# Shaping a minibinder against a phosphohistidine phosphatase

Covering a polar protein surface has a price: its charged and hydrogen-bonding groups give up water, and the binder must offer something in return. That is the problem posed by this site on a phosphohistidine phosphatase from the Bacteroidota/Chlorobiota group, where charged, polar and aromatic side chains lie close together. All structures and binding effects described here are computed predictions, not laboratory measurements.

Target, possibly one domain of the full protein: MSFQIQYYYKFYLVNFVILMINLFLCRHAKSSWADTGLRDIERPLNERGKFDAPLMGEILKNKQESADLILSSPAKRAFKTAKIIAEKIGYDLKDIEIEDDLYMAGTNDFLNVLEKMNSKNKNIMLFSHNFGITDFANYISNSKIANIPTCGIVKINFSFSDWKKIKNNKGTLQYFIYPKMFKHGS

Starting binder, a helical protein of 68 residues: GLRQRIDDLRSELRRILEAGEQTPAVRTKLGHVANLFVRLAEAASQMDLEDVEEDAHFLRVSIESMLQ

Backbone model:
Amino acid sequence: MSFQIQYYYKFYLVNFVILMINLFLCRHAKSSWADTGLRDIERPLNERGKFDAPLMGEILKNKQESADLILSSPAKRAFKTAKIIAEKIGYDLKDIEIEDDLYMAGTNDFLNVLEKMNSKNKNIMLFSHNFGITDFANYISNSKIANIPTCGIVKINFSFSDWKKIKNNKGTLQYFIYPKMFKHGS
Amino acid sequence: GLRQRIDDLRSELRRILEAGEQTPAVRTKLGHVANLFVRLAEAASQMDLEDVEEDAHFLRVSIESMLQ
């Protein structure tokens, strides 16, 4: 194999990886409504949510997905979902960052959070809530997703390397997965 | 279906909130919409549509928070 062909191939692969960033939009797993005395931010996962979160974490692990940064809404249900998924994919739980602006976030909130991210973080996972998460997924990827169900995950790829460019650019939907896709009877 | 009903009520809620100040008339209308979300959540629960139930309950609580 010629030296120039190997050099070109290696150069292309290195530049391709450097120039691409990925965003995972993760809706929290199913929550409990059993305790009416709790503030919304304090509502925990229910039994379905406790089953679905490790299921989806295992799916991401099998896809060999990783994160350089995990951001979570401060809501108990979102942070618990993030911890369960982080454990499955080998992300250190102490490195999960709480971002207050992800609580009940809309499209502009997502954009404002992401544009400030350090460009060393090529793979960012956000844990947040409907309806903003469905709206943002569709906005930023030019998609027509009807609804992201609880513990649904959308992966979006961008052909740029600076998160600041997210304000004026769109990404490409790579996949949309959710718990019912991996359960019997679905 | 119930998902479409949620979307329709969300649009109505948005229009009510865009009308401005929470006058007594607006607060009455918000209370009515919250009650419709209660009924949607109950219907979704009986149909084992857990994600629809979650969304209806979330919208109900959001309205109740505005009314306190």

Each mutant is made from, and compared with, the best design so far, called the current lead. The starting binder is the first lead, and the modelling cannot place it reliably on the target.

## 1. Position 50

E to I at position 50, in the binder's third helix, is expected to leave affinity about unchanged. A carboxylate gives way to a branched hydrocarbon, but neither version settles on the target, so no contacts can be compared. The starting binder remains the current lead.

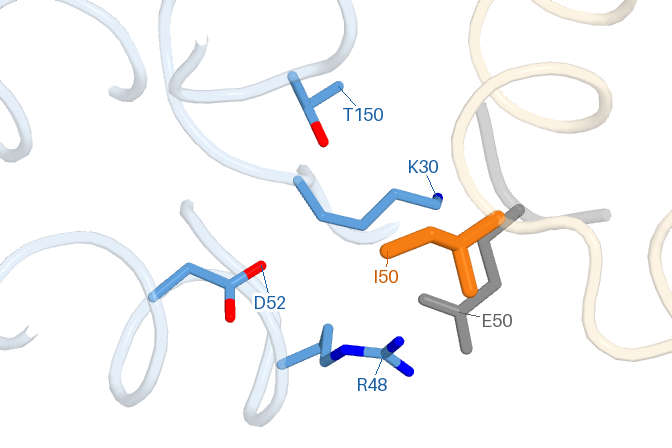
E to I at position 50 near target K30, R48, D52 and T150, with the old side chain gray, the new one orange and target residues blue. Throughout, dashed lines are the polar contacts of just the one model drawn; the text goes by what most predictions agree on, which may be fewer bonds.

## 2. Positions 10 and 62

With R to E at position 10 and S to T at position 62, the predicted hold on the target is looser than the current lead's. One substitution reverses a charge in the first helix, and the other adds a methyl group in the third. Placement stays uncertain, and the pair is dropped.

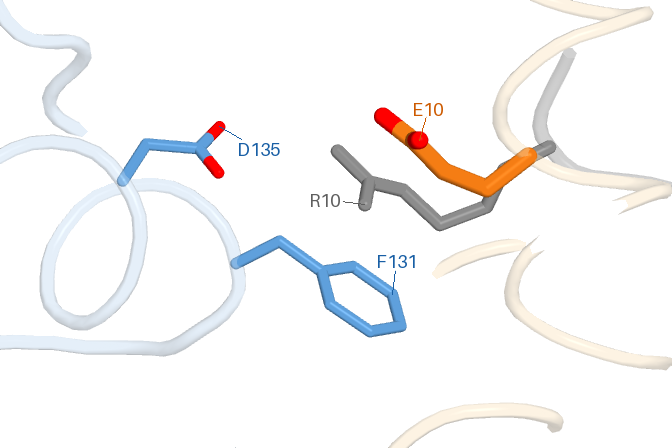
R to E at position 10, with target F131 and D135.

## 3. Positions 50 and 54

Next come E to Y at position 50 and E to R at position 54, which are predicted to reduce binding. The third helix trades two acids for an aromatic ring and a positive charge. No dependable interface emerges to explain the loss, and neither is kept.

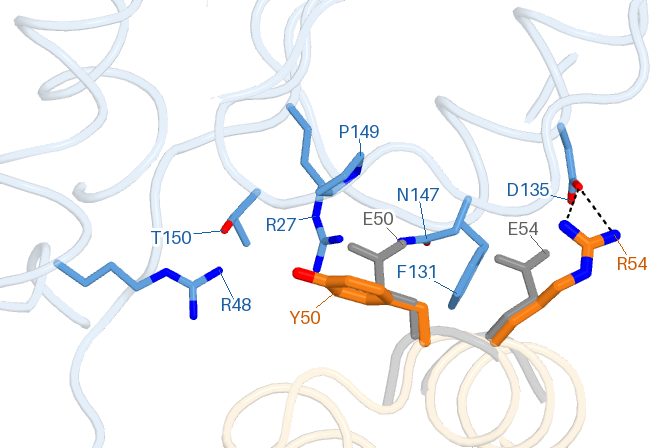
E to Y at position 50 and E to R at position 54, with the old binder overlaid on the new pose near target R27, R48, F131 and T150.

## 4. Positions 10 and 54

For R to E at position 10 with E to N at position 54, the computed result is a loss relative to the current lead. Besides the charge reversal, an acid becomes a shorter, neutral amide. The binding arrangement is still unresolved, and the lead stays.

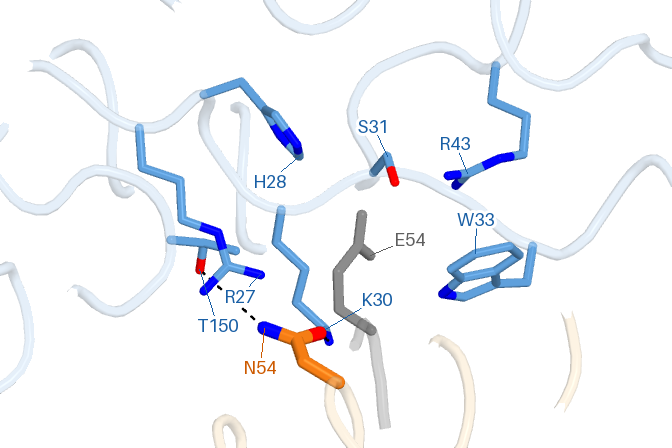
E to N at position 54, with target R27, H28, K30, S31 and W33 among its neighbours.

## 5. Positions 10 and 54

R to L at position 10 with E to Q at position 54 is expected to lower affinity. Glutamine keeps glutamate's reach without its charge, while leucine makes position 10 hydrophobic. Neither substitution can be singled out, the model offers no trustworthy contacts, and both are set aside.

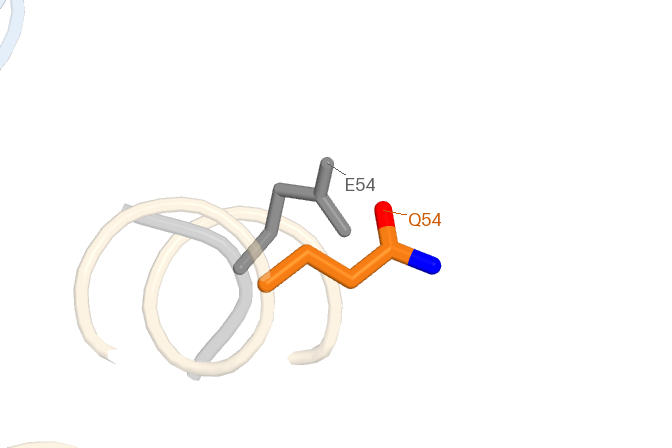
E to Q at position 54, with the old binder overlaid on the new pose and no target residue close enough to draw.

## 6. Positions 57 and 59

H to W at position 57 and L to F at position 59 give a looser predicted hold. Both add aromatic bulk to the third helix. Large rings can bury surface when they find a matching hollow, but this mutant finds no definite seat and is discarded.

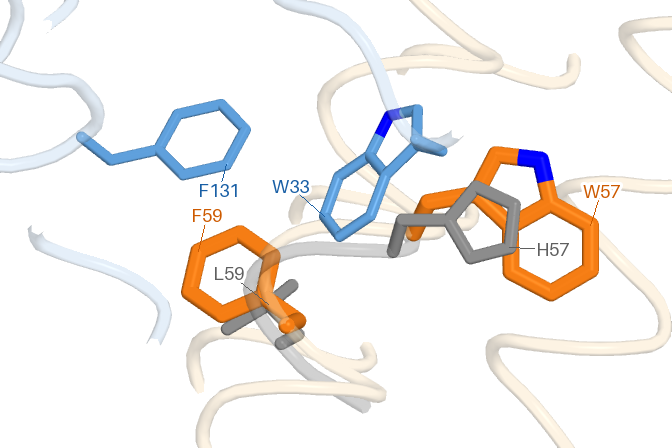
H to W at position 57 and L to F at position 59, with target W33 and F131.

## 7. Positions 3 and 61

The prediction for R to H at position 3 with V to L at position 61 is reduced binding. The first helix loses a dependable positive charge, and the third gains a larger hydrophobic side chain. With docking still uncertain, the cause is unclear, and the current lead is unchanged.

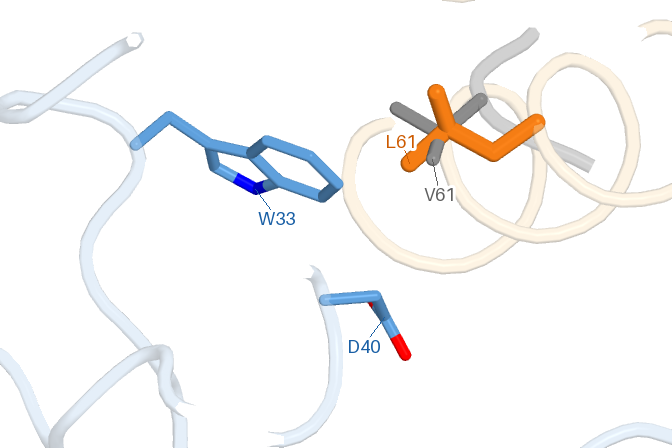
V to L at position 61, with target W33 and D40.

## 8. Position 51

D to P at position 51 yields a computed loss against the current lead. Proline removes both a carboxylate and a backbone hydrogen-bond donor, and it may strain the third helix. That is an inference from general chemistry, since neither version is placed reliably. The aspartate stays.

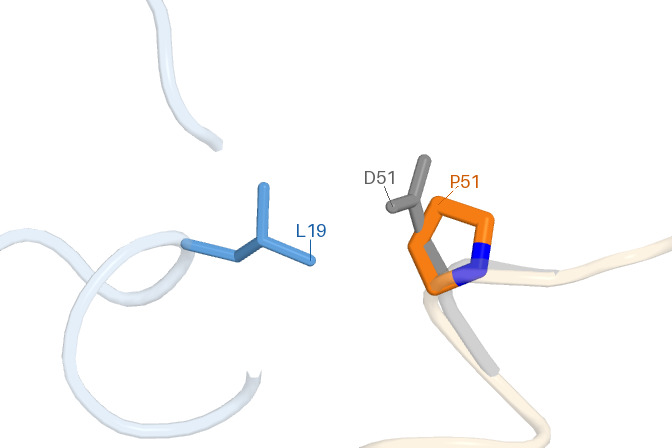
D to P at position 51, with the old binder overlaid on the new pose near target L19.

## 9. Position 10

R to Q at position 10 is expected to lower affinity. Every replacement of this arginine so far has accompanied a loss, and this one stands alone. Its charge or length may be useful in the starting binder, though no reliable contacts show how. R10 is retained.

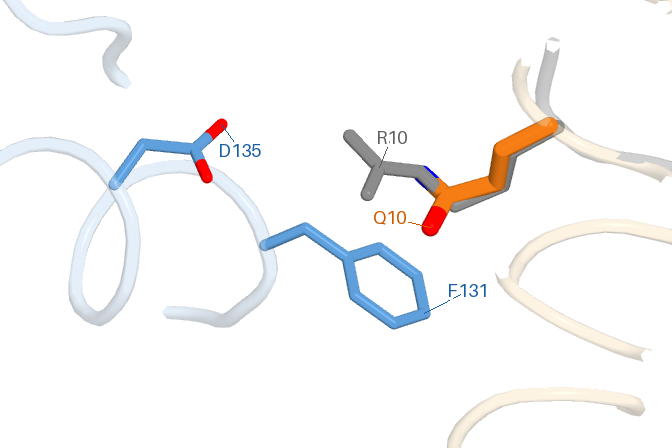
R to Q at position 10, with target F131 and D135.

## 10. Positions 50 and 54

With E to D at position 50 and E to Q at position 54, the predicted hold is looser. One acid is shortened and the other neutralized. Every mutant lacking binder E54 has fared worse so far, but each carries a second substitution and lacks a settled interface. The lead stays.

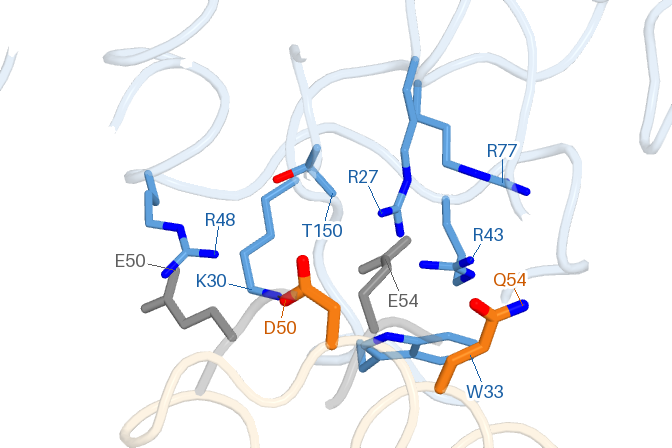
E to D at position 50 and E to Q at position 54, with target R27, K30, R43 and R48 among the residues shown.

## 11. Position 58

F to E at position 58, in the third helix, is predicted to enhance binding greatly. The phenylalanine version has no defined place on the target, whereas this mutant does. Binder E58 forms a salt bridge with target R27, hydrogen-bonds to H28 and the backbone of N130, and rests against N130.

A phenyl ring cannot satisfy these polar groups. A carboxylate can, much as a phosphate would, and this plausibly anchors the helix. The mutant becomes the current lead.

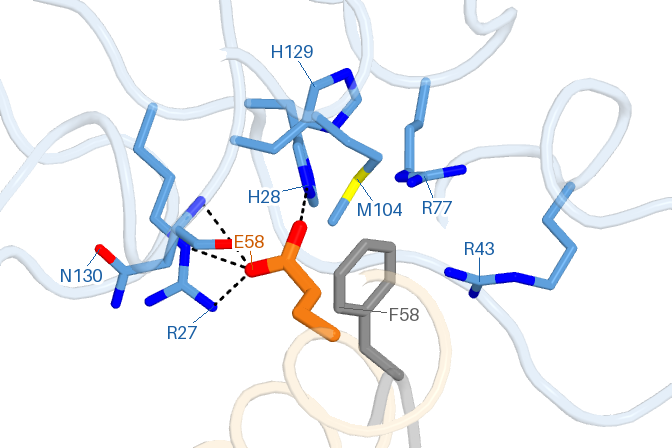
F to E at position 58, with target R27, H28, R77, H129 and N130 among its neighbours.

## 12. Position 55

For D to N at position 55, one helical turn from E58, the computed result is a loss. Binder D55 forms a salt bridge with target R27, hydrogen-bonds to N147 and lies against F131. Asparagine keeps the latter contacts and hydrogen-bonds to R27 and N130, but gives up the charge pairing.

Binder R14 also loses its salt bridge with target D135, so the cost may not be purely local. D55 is kept.

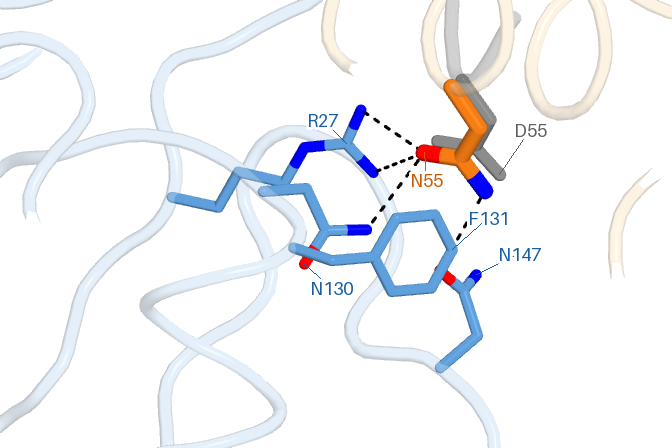
D to N at position 55, with target R27, N130, F131 and N147.

## 13. Position 65

S to R at position 65, near the end of the third helix, is expected to raise affinity. Serine only grazes target M104, while arginine lies against both Y103 and M104. No salt bridge appears, so the benefit probably comes from a long, flexible side chain covering surface that serine cannot reach. This mutant is the new lead.

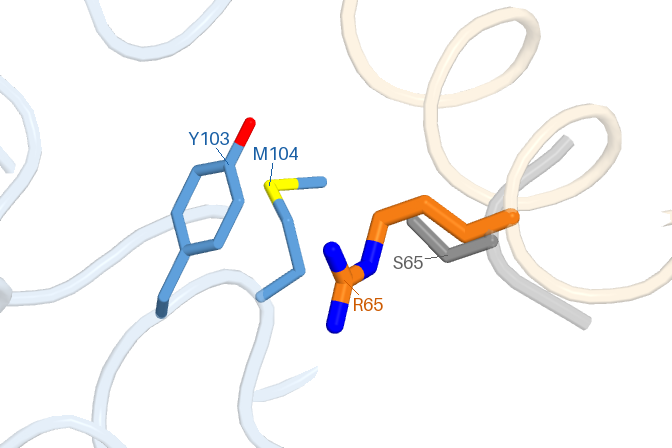
S to R at position 65, with target Y103 and M104.

## 14. Position 55

When D to N at position 55 is made in the lead carrying R65, the predicted hold is neither firmer nor looser. The local exchange is the same as before: the salt bridge to target R27 becomes a hydrogen bond, one to N130 is added, and the contacts with N147 and F131 persist. This time binder E50 also gains a hydrogen bond to target N46.

Taken together, the two results suggest that hydrogen bonds can largely stand in for this charge, depending on the rest of the interface. Neither favors asparagine, and D55 stays.

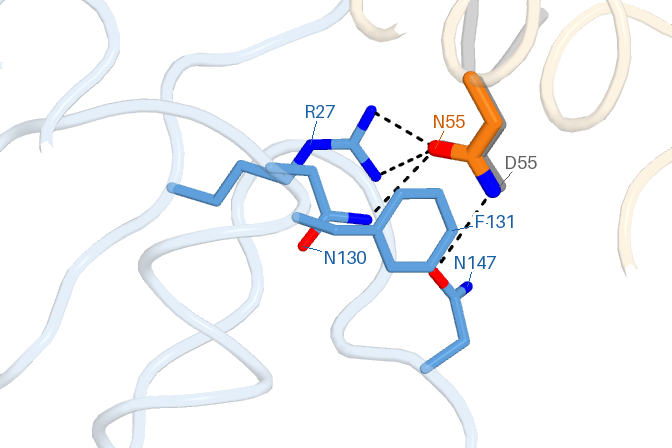
D to N at position 55 in the R65 background, with target R27, N130, F131 and N147.

## 15. Position 54

E to T at position 54 is predicted to reduce binding sharply. Binder E54 forms a salt bridge with target K30, hydrogen-bonds to W33 and to the side chain and backbone of S31, and fits against these residues, H28 and T150. Threonine manages only hydrogen bonds to K30 and W33.

Nearby, binder E53 loses its contacts with target K30 and W33, and binder D55 its hydrogen bond to target N147. Binder E50 gains one to target N46. Position 54 seems to need both reach and negative charge, which is consistent with the earlier losses involving R, N and Q. E54 is retained.

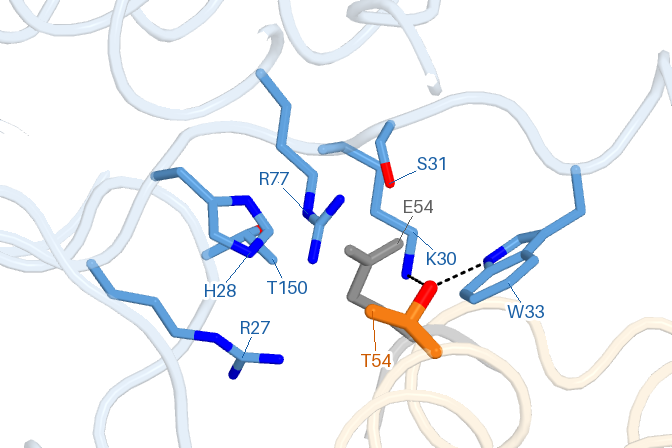
E to T at position 54, with target H28, K30, S31, W33 and T150 among its neighbours.

## 16. Positions 44 and 47

A to D at position 44 with M to E at position 47 gives a computed gain over the current lead. Position 44, in a binder loop, makes no lasting target contact as either residue. At the start of the third helix, M47 makes none either, but E47 lies against target R48 and forms a salt bridge with it.

The contacts also shift elsewhere. Binder H32 now meets target F131 and hydrogen-bonds to D135, while binder R10 leaves those same residues and binder E50 leaves target K30. The new salt bridge is a plausible contributor, but the substitutions are not tested separately. Both enter the lead.

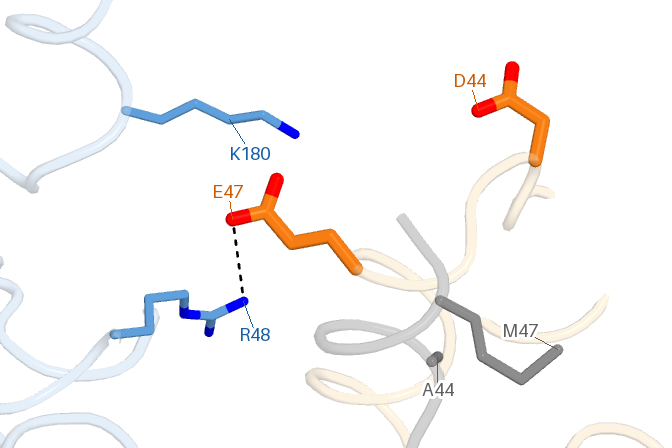
A to D at position 44 and M to E at position 47, with the old binder overlaid on the new pose near target R48 and K180.

## 17. Positions 36 and 65

L to Y at position 36 with R to W at position 65 is expected to lower affinity greatly. In the second helix, binder L36 sits snugly against target F131, which tyrosine only brushes. Tryptophan at position 65 keeps arginine's contact with target Y103 but loses M104.

Both rigid rings appear to fit less well than the side chains they replace, though the loss cannot be divided between them. Neither is kept.

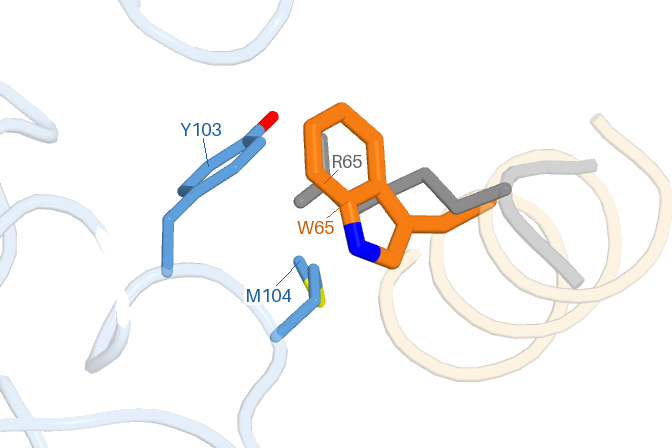
R to W at position 65, with target Y103 and M104.

## 18. Position 58

With E to H at position 58, the predicted hold is far looser. In the current lead, binder E58 forms salt bridges with target R27 and R77 and hydrogen-bonds to H28, H129 and the backbone of N130. Histidine keeps the close contact with H28 and M104 but none of those polar interactions.

Binder E54 also shifts from target T150 and the S31 backbone toward W33, and binder E50 gains a salt bridge with target R48. Histidine, like phenylalanine, lacks a negative charge, so merely filling this pocket appears insufficient. E58 stays.

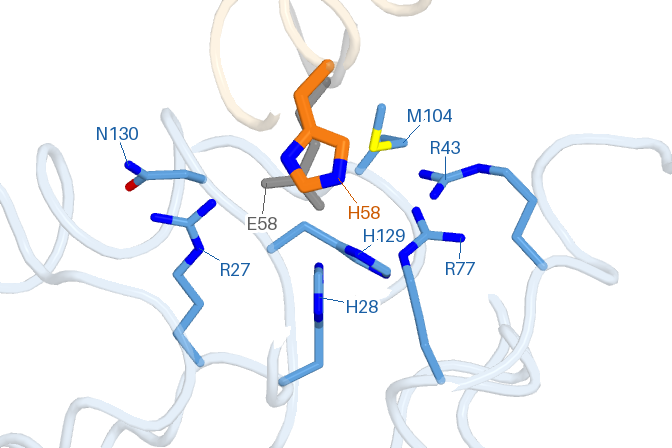
E to H at position 58, with target R27, H28, R77, M104, H129 and N130 among its neighbours.

## What this target wants

The best design overall is mutant 16, which carries A to D at position 44, M to E at position 47, F to E at position 58 and S to R at position 65. Its predicted binding is far better than the starting binder's, and its interface is modelled with confidence.

Final binder: GLRQRIDDLRSELRRILEAGEQTPAVRTKLGHVANLFVRLAEADSQEDLEDVEEDAHELRVSIERMLQ

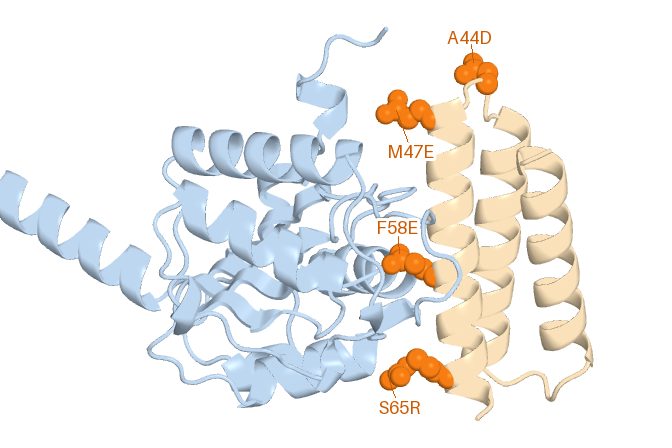
The whole final complex, with the target pale blue, the binder pale orange and side chains that differ from the start as orange spheres.

Above all, the predictions favor an acidic face on the binder's third helix. Glutamate at position 58 engages the target's R27, R77, H28 and H129, and glutamate at position 54 reaches K30, R43 and S31. Binder D55 also pairs with target R27, though asparagine is tolerated there in one background. Further along, binder E47 and D51 pair with target R48, and binder D48 with target K180, although their separate contributions are unestablished.

Around this charged center, the models favor close fit. Binder L36 and L59 rest on target F131, binder H57 on target W33, and binder V61 on target D40 and M104. Position 65 suits a long, flexible side chain that spans target Y103 and M104. From the second helix, binder H32, N35 and R39 add hydrogen bonds to target D135, the A146 backbone and N147, respectively.

The predictions argue most strongly against giving up the glutamates at positions 54 and 58. They also disfavor proline at position 51 and, on evidence from paired substitutions only, larger aromatic rings at positions 36, 57, 59 and 65.